Target, the BREX-3 system P-loop-containing protein BrxF from Lactobacillales: MVINVEEILPELVRTISSKYEKLAIIILENKQEITETDYFTYLSINLSLSKLLMSTNKRAWGVYSSEFITNTVKNSDKQIVLIDNFELLMNPELSIDIFELLKQLSKNKVIIITWRYGYKDNSLIYGEPGHNEYRKIELKDETVIV

Starting binder, an antibody Fv: VH: DVQLQESGPGLVKPSQSLSLTCSVTGYSITSIAYWNWIRQFPGNKLEWMGYISYDGDTYYNPSLKNRVSITRDTSKNQFFLKLNSVTAEDTARYYCTRERNGSFYWGQGTLVTVSA VL: DIVMTQSQKFMSTSVGDRVSITCKASQNVLVAVAWYQQKPGQSPKLLIYSASNRFTGVPDRFTGSGSGTDFTLTINNMKSEDLADYFCQQIYDDVDTFGAGTKLELK

Backbone model:
Amino acid sequence: MVINVEEILPELVRTISSKYEKLAIIILENKQEITETDYFTYLSINLSLSKLLMSTNKRAWGVYSSEFITNTVKNSDKQIVLIDNFELLMNPELSIDIFELLKQLSKNKVIIITWRYGYKDNSLIYGEPGHNEYRKIELKDETVIV
Amino acid sequence: DVQLQESGPGLVKPSQSLSLTCSVTGYSITSIAYWNWIRQFPGNKLEWMGYISYDGDTYYNPSLKNRVSITRDTSKNQFFLKLNSVTAEDTARYYCTRERNGSFYWGQGTLVTVSA
Amino acid sequence: DIVMTQSQKFMSTSVGDRVSITCKASQNVLVAVAWYQQKPGQSPKLLIYSASNRFTGVPDRFTGSGSGTDFTLTINNMKSEDLADYFCQQIYDDVDTFGAGTKLELK
């Protein structure tokens, strides 16, 4: 039976809303779909961001990407923001610490991200070791739903 | 920490070429960044001259009318400025910079005087 | 080229004042603007990048604001060591351009 993200969100939000940084990570299977509701703003990032970047100076891509994420989250009319499909932000040419950015934004919004890649030893894994895109993000006190 | 140090002749005769070296320590010039030359004229006006990128692509200020070229030697972690056919109007303090995601680190700058 | 205009060439101020230095771009540059401080005999020092982000080690009395065409560097609680030239720079376009500078002086 596929676990519905909508069903777990109310308890998850209650759990993290008292924290200073209201950020949680839901580990999902690659093809698992998200059911949208009025409870949260759903943001799927890759396509919109890629369109923006194709029309801008490559030297400034990091600036535009950080502004895009910041404005998109801040302009949400809902307190709860679910962010999906954001792998483009892992591109090393952008030079963005996306998890630090999201932690800062989560001081004023409840931010849920879906992670569809490796998760091991309380760390998020993106890519393969030895490849340019490889990332290992060690989590500390962030809430993770497996 | 990244450090940039400009070097080269302080005096160049008109019609000759100005050649400068930027020596970089603490960061590889093949790591993601843009490596710029910027000059500051008497009177403090700043002019961006161009860059060489981490992967070797170059772009130059069109105002320099193809007089400028920027090259690099990755084995020495250095990049270079060449400015051809100089006149007294090219007298300035020349800086090299590392640009990364909108953030610039500047060298100390080197004064180049163009005079007979 | 995108022209960056700093309409005030000189500003007189006093220690403790709030000072606002403005910069206007000739076209929309989003937030691709940096602010620099330069003292005599020194290289420019980055204060603010991406319009509002303080560079490492810059005191929190320096703040940047704006987007699009109108940008402001604000110094709260002005100190004597803040007497310097201040430049804005855009990096939106392939060709970077700088403002002509604003010199901050004591009254």

The site on BrxF comprised a loop from Asn57 to Ala60, a helix bearing Gly62, Val63, Tyr64 and Glu67, and a neighbouring stretch from Pro92 to Ser95. Residues are numbered sequentially along each chain, not by an antibody scheme. All structures and outcomes here were computed predictions, not laboratory results.

## Design 1

The starting Fv, as the first parent, received heavy-chain Y51D + E99D. Both old residues packed against target Arg59, and Glu99 also formed a salt bridge with it. With these mutations, the predicted association seemed to deteriorate, so the parent was kept. No reliable pose emerged. Aspartate retained the charge of glutamate but may have lacked its reach, and the lost tyrosine ring could also have mattered.

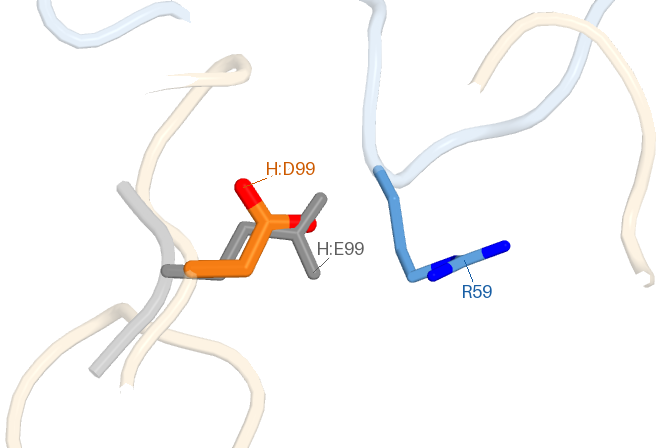
Heavy-chain E99D beside target Arg59, with the old side chain gray, the new one orange and the target blue. Throughout, dashed lines are the polar contacts of just the one model drawn; the description keeps to bonds found in a majority of the models.

## Design 2

Heavy-chain Y34W + light-chain L30R replaced a tyrosine resting on target Arg59 and a leucine resting on target Tyr64. Next to the parent, this variant was predicted to bind better, and it became the new parent. Trp34 covered target Lys58 as well as Arg59, while Arg30 kept the Tyr64 contact and formed a salt bridge with target Glu67. Heavy-chain Arg100 also settled against target Ser95. The broader indole, the arginine's pairing of a long stem with a charged tip, or both could have supplied the gain.

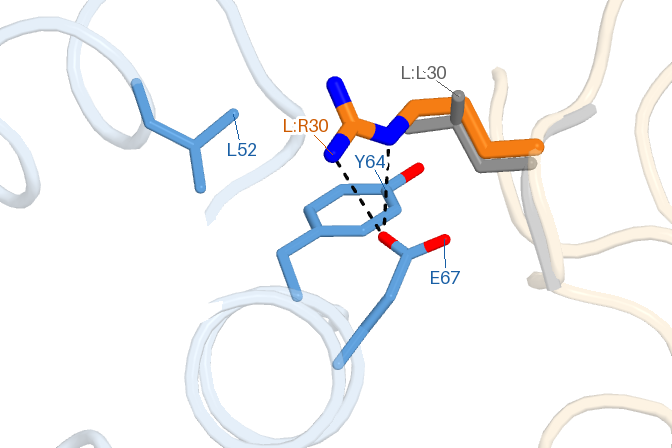
Light-chain L30R with target Leu52, Tyr64 and Glu67.

## Design 3

Heavy-chain Y51M + E99Y altered the ring and the carboxylate that met target Arg59. The modelled hold on the target was much weaker, and the mutations were dropped. The binder could not be placed with confidence. Methionine offered no aromatic face and tyrosine no negative charge, so the arginine probably lost favorable surroundings.

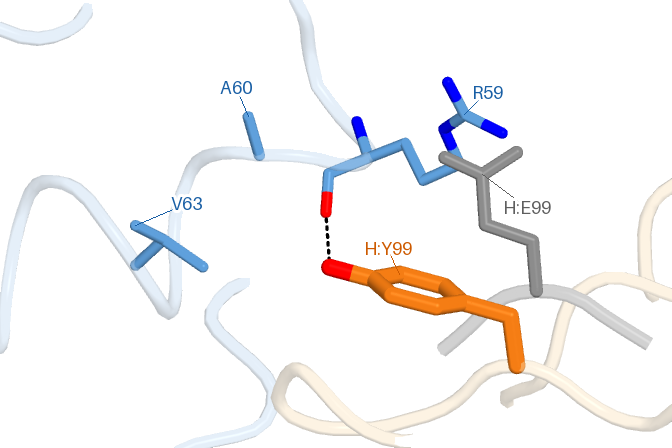
Heavy-chain E99Y with target Arg59, Ala60 and Val63.

## Design 4

This design combined heavy-chain Y51E + light-chain R30H + light-chain I91T. In the parent, Tyr51 touched target Arg59, Arg30 engaged target Tyr64 and Glu67, and the Ile91 backbone hydrogen-bonded to target Asn57. The predicted association deteriorated sharply, and the parent stayed. No dependable pose was available. Histidine, shorter and usually neutral, may have been a poor partner for Glu67, but its effect could not be separated from the others.

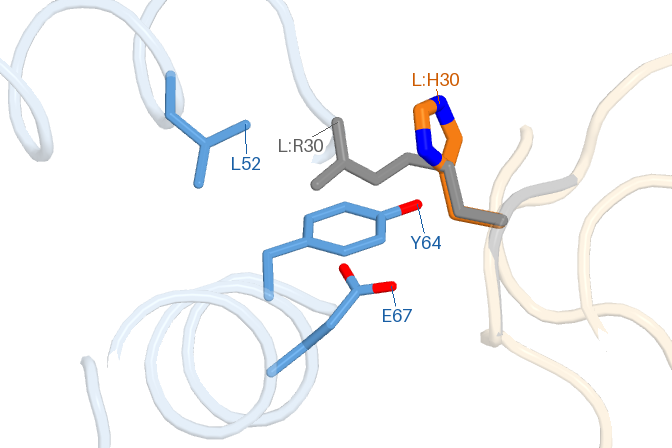
Light-chain R30H, laid onto the parent's pose, with target Leu52, Tyr64 and Glu67.

## Design 5

Heavy-chain Y51I + light-chain R30E + light-chain I91L changed the same partners of target Arg59, Tyr64, Glu67 and Asn57. Compared with the parent, the variant was predicted to bind far worse and was discarded. Its placement was uncertain. Glu30 might have repelled target Glu67, while Ile51 offered target Arg59 no ring.

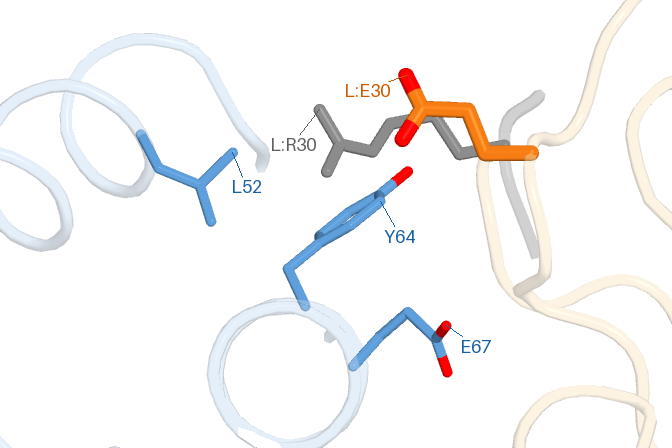
Light-chain R30E with target Leu52, Tyr64 and Glu67.

## Design 6

Heavy-chain D55Q + light-chain R30Y replaced an aspartate with no consistent target contact and the arginine spanning target Tyr64 and Glu67. The computed hold was weaker, so the parent was retained. The contacts could not be assigned reliably. Tyrosine cannot form a salt bridge, which made the loss of the Glu67 pairing a plausible cause.

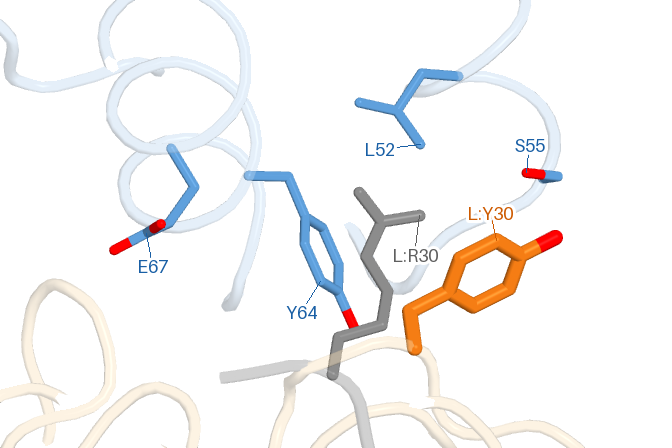
Light-chain R30Y with target Leu52, Ser55, Tyr64 and Glu67.

## Design 7

Next came heavy-chain A33Y + light-chain I91F. Ala33 had no steady partner on the target, and Ile91 bonded to target Asn57 through its backbone. The predicted association seemed to improve, and both mutations were carried forward. Phe91 kept the backbone bond and packed against target Ala60 and Val63, whereas Tyr33 found no regular contact. The phenyl ring probably helped by covering this nonpolar patch, though it was not tested alone.

Nearby hydrogen bonds also shifted. Heavy-chain Arg100 bonded to target Ser95, and heavy-chain Asn101 traded bonds to the target backbone at Val63 and Ser95 for bonds at Arg59 and Gly62.

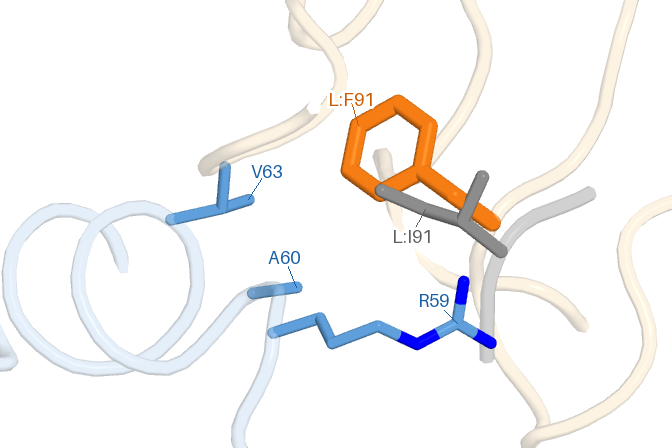
Light-chain I91F with target Arg59, Ala60 and Val63.

## Design 8

The mutations were heavy-chain N101S + light-chain V95D. Asn101 hydrogen-bonded to the target backbone at Arg59, Gly62 and Leu94 and lay against Gly62 and Val63, while Val95 only grazed target Arg59. Relative to the parent, predicted binding was far worse, and the design was set aside. Ser101 still bonded to Arg59 and Gly62 but lost the Leu94 bond and the packing. Asp95 made no steady contact, although light-chain Asp94 gained a salt bridge with target Arg59. Serine was probably too short to link the two stretches of the site.

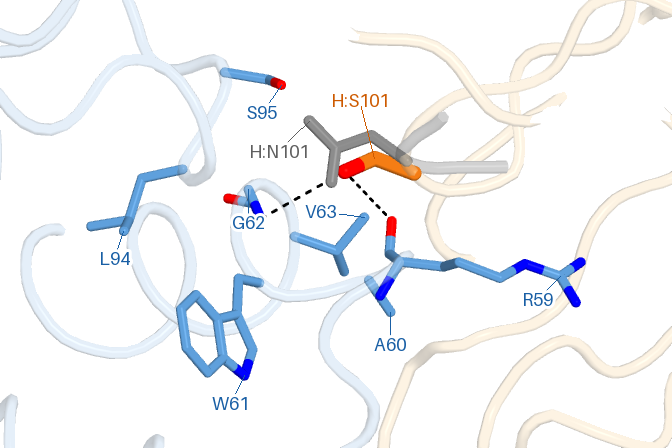
Heavy-chain N101S with target Arg59 through Val63, Leu94 and Ser95.

## Design 9

Heavy-chain E99W + R100L replaced the glutamate paired with target Arg59 and the arginine that touched and hydrogen-bonded to target Ser95. The modelled hold was much weaker, leaving the parent in place. No trustworthy pose resulted. Neither new side chain could reproduce the old polar interaction, and the bulky indole may also have crowded Arg59.

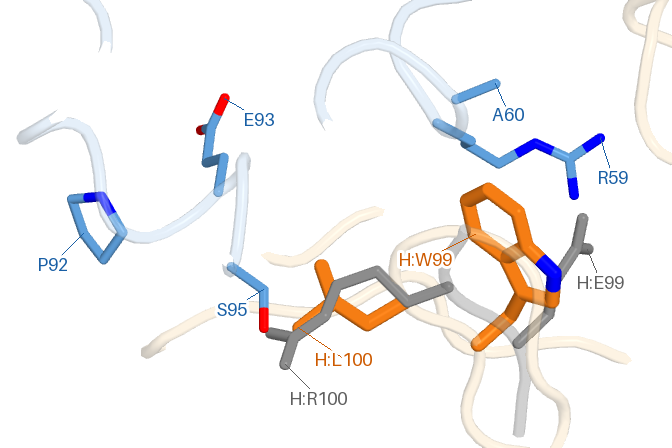
Heavy-chain E99W + R100L with target Arg59, Ala60, Pro92, Glu93 and Ser95.

## Design 10

Heavy-chain Y51D + light-chain D96W changed a ring packed against target Arg59 and an aspartate salt-bridged to it. The predicted association deteriorated greatly, and neither mutation was kept. The binder's position was unresolved. Removing the ring or forcing tryptophan in beside the arginine could each have been responsible.

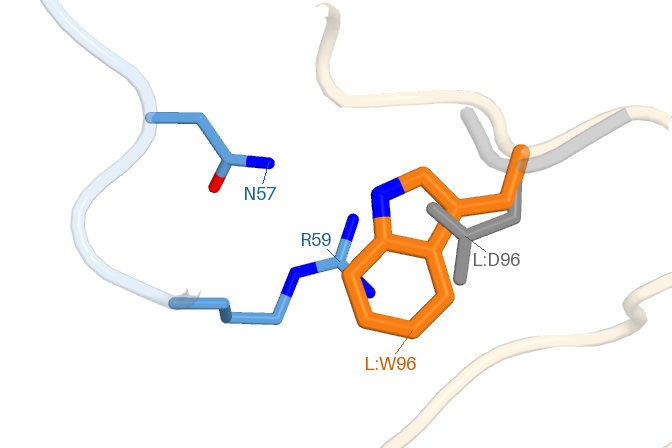
Light-chain D96W, laid onto the parent's pose, with target Asn57 and Arg59.

## Design 11

Light-chain A32V + Y92W enlarged residues around target Tyr64. Ala32 brushed it, while Tyr92 packed against it and hydrogen-bonded to it through the backbone. The variant was expected to bind worse than the parent and was not adopted. Val32 now pressed on Tyr64 and Trp92 preserved the old contacts, but light-chain Arg30 lost its packing there. The added bulk may have displaced that arginine.

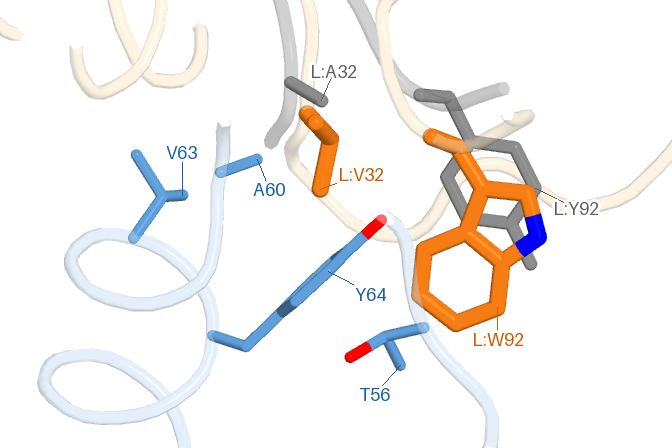
Light-chain A32V + Y92W with target Thr56, Ala60, Val63 and Tyr64.

## Design 12

This design introduced light-chain N53S + D93S + D94Q. Asn53 had no persistent target contact, and Asp93 and Asp94 used their backbones to bond to target Asn57 and Arg59, respectively. The predicted hold was stronger, and the variant became the parent. The backbone bonds survived, Gln94 added a side-chain hydrogen bond to Arg59, and Ser53 remained unengaged. The longer, neutral amide may have suited this spot, although the three mutations were not separated.

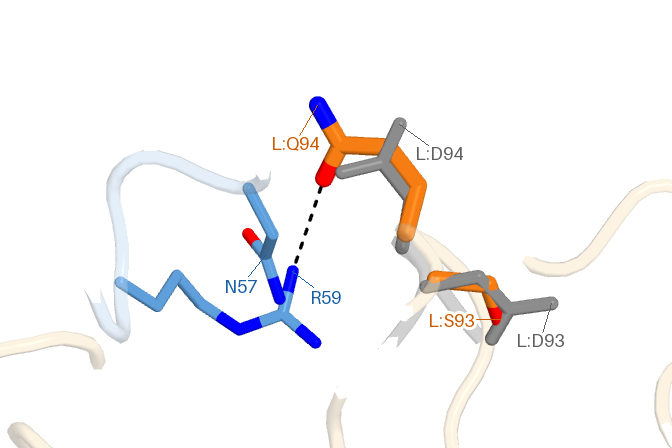
Light-chain D93S + D94Q with target Asn57 and Arg59.

## Design 13

Heavy-chain N101M + light-chain V31K replaced the asparagine bonded to target Arg59, Gly62 and Leu94 and a valine resting on target Glu67. The computed association deteriorated markedly, so the parent stood. No convincing pose was found. Methionine lacked the amide that had bonded to the target backbone, a loss that may have outweighed any attraction between Lys31 and Glu67.

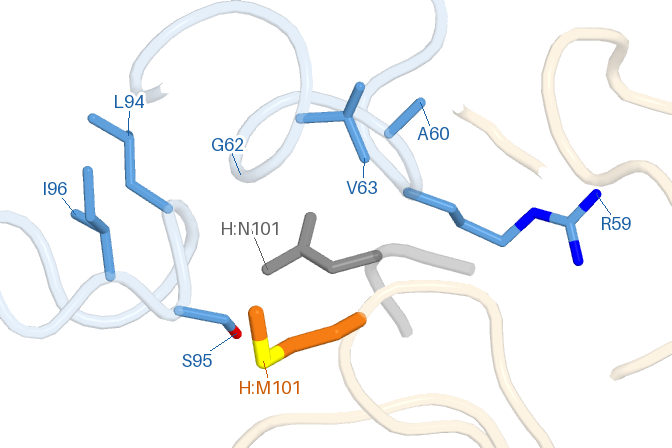
Heavy-chain N101M with target Arg59, Gly62, Val63, Leu94 and their neighbours.

## Design 14

Heavy-chain E99V + light-chain F91M exchanged the glutamate salt-bridged to target Arg59 and the ring covering target Ala60 and Val63. Beside the parent, this variant was predicted to bind far worse, and it was dropped. Val99 touched Arg59 without pairing its charge. Met91 kept the backbone bond to target Asn57 and lay on Arg59 and Ala60, but left Val63.

Heavy-chain Asn101 also lost target Val63, and light-chain Gln94 lost its side-chain bond to target Arg59. New contacts, from heavy-chain Asn36 and Trp48 to target Arg59 and from heavy-chain Trp34 to target Glu93, apparently did not compensate.

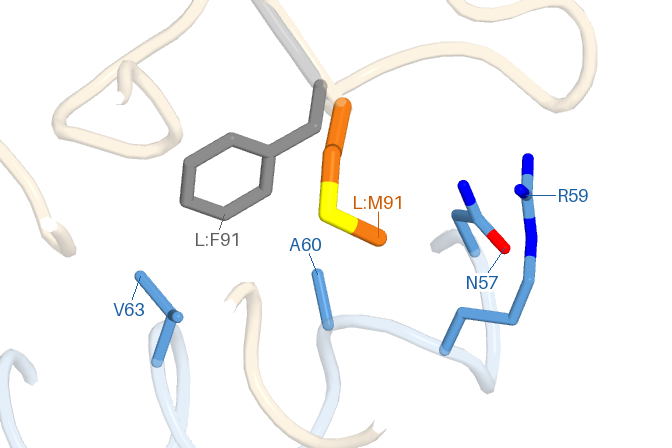
Light-chain F91M with target Asn57, Arg59, Ala60 and Val63.

## Design 15

Heavy-chain I32R + Y51S replaced the isoleucine lying on target Pro92 and Glu93 and the tyrosine against target Arg59. The modelled hold was much weaker, and the parent was kept. Arg32 only skimmed target Pro92 and Ser95, and Ser51 hardly reached Arg59. Heavy-chain Asp55 came close to the like charge of target Glu93, heavy-chain Arg100 lost its bond to target Ser95, and light-chain Arg30 left target Tyr64. These changes probably outweighed new contacts from heavy-chain Trp48 to Arg59 and from the light-chain Phe91 backbone to Tyr64.

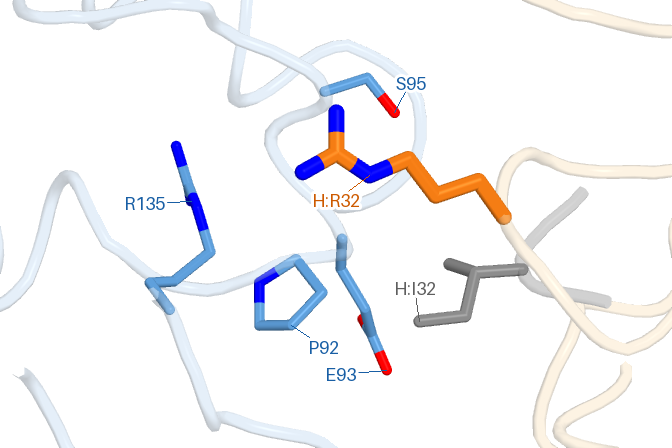
Heavy-chain I32R with target Pro92, Glu93, Ser95 and Arg135.

## Design 16

Heavy-chain S103L + light-chain D96S changed a serine without a steady target contact and the aspartate salt-bridged to target Arg59. The predicted association seemed to improve, and both mutations were kept. Neither new residue engaged the target consistently, and the salt bridge was gone, so the contacts did not explain the gain.

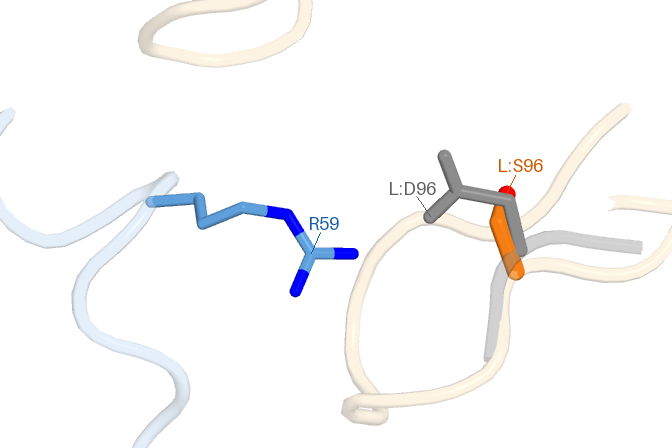
Light-chain D96S beside target Arg59.

## What the predictions favored

Design 16 was the best overall and was predicted to bind far better than the starting Fv. It carried heavy-chain A33Y + Y34W + S103L and light-chain L30R + N53S + I91F + D93S + D94Q + D96S.

Final binder: VH: DVQLQESGPGLVKPSQSLSLTCSVTGYSITSIYWWNWIRQFPGNKLEWMGYISYDGDTYYNPSLKNRVSITRDTSKNQFFLKLNSVTAEDTARYYCTRERNGLFYWGQGTLVTVSA VL: DIVMTQSQKFMSTSVGDRVSITCKASQNVRVAVAWYQQKPGQSPKLLIYSASSRFTGVPDRFTGSGSGTDFTLTINNMKSEDLADYFCQQFYSQVSTFGAGTKLELK

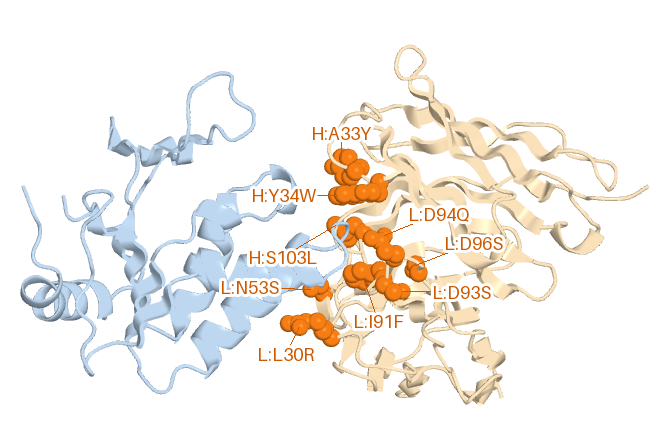
The whole final complex, with the target pale blue, the binder pale orange and side chains that differ from the start as orange spheres.

Because mutations always came in groups, the preferences of single positions remained inferences. The predictions favored surrounding target Arg59 with aromatic faces at heavy-chain Trp34 and Tyr51, a long acidic side chain at heavy-chain Glu99 and an amide at light-chain Gln94. More negative charge was not necessarily better, since light-chain Asp93, Asp94 and Asp96 were all dispensable.

Along the target helix, they favored light-chain Phe91 over Ala60 and Val63, and the long, positive light-chain Arg30 across Tyr64 and Glu67. The amide of heavy-chain Asn101 linked target Gly62 and Leu94. Beside it, heavy-chain Ile32 packed against target Pro92 and Glu93, while heavy-chain Tyr54 and Arg100 hydrogen-bonded to target Glu93 and Ser95, respectively.

The predictions disfavored designs that removed the ring of heavy-chain Tyr51, shortened or neutralized heavy-chain Glu99, replaced heavy-chain Asn101 or light-chain Arg30, or added bulk at light-chain positions 32 and 92 around target Tyr64.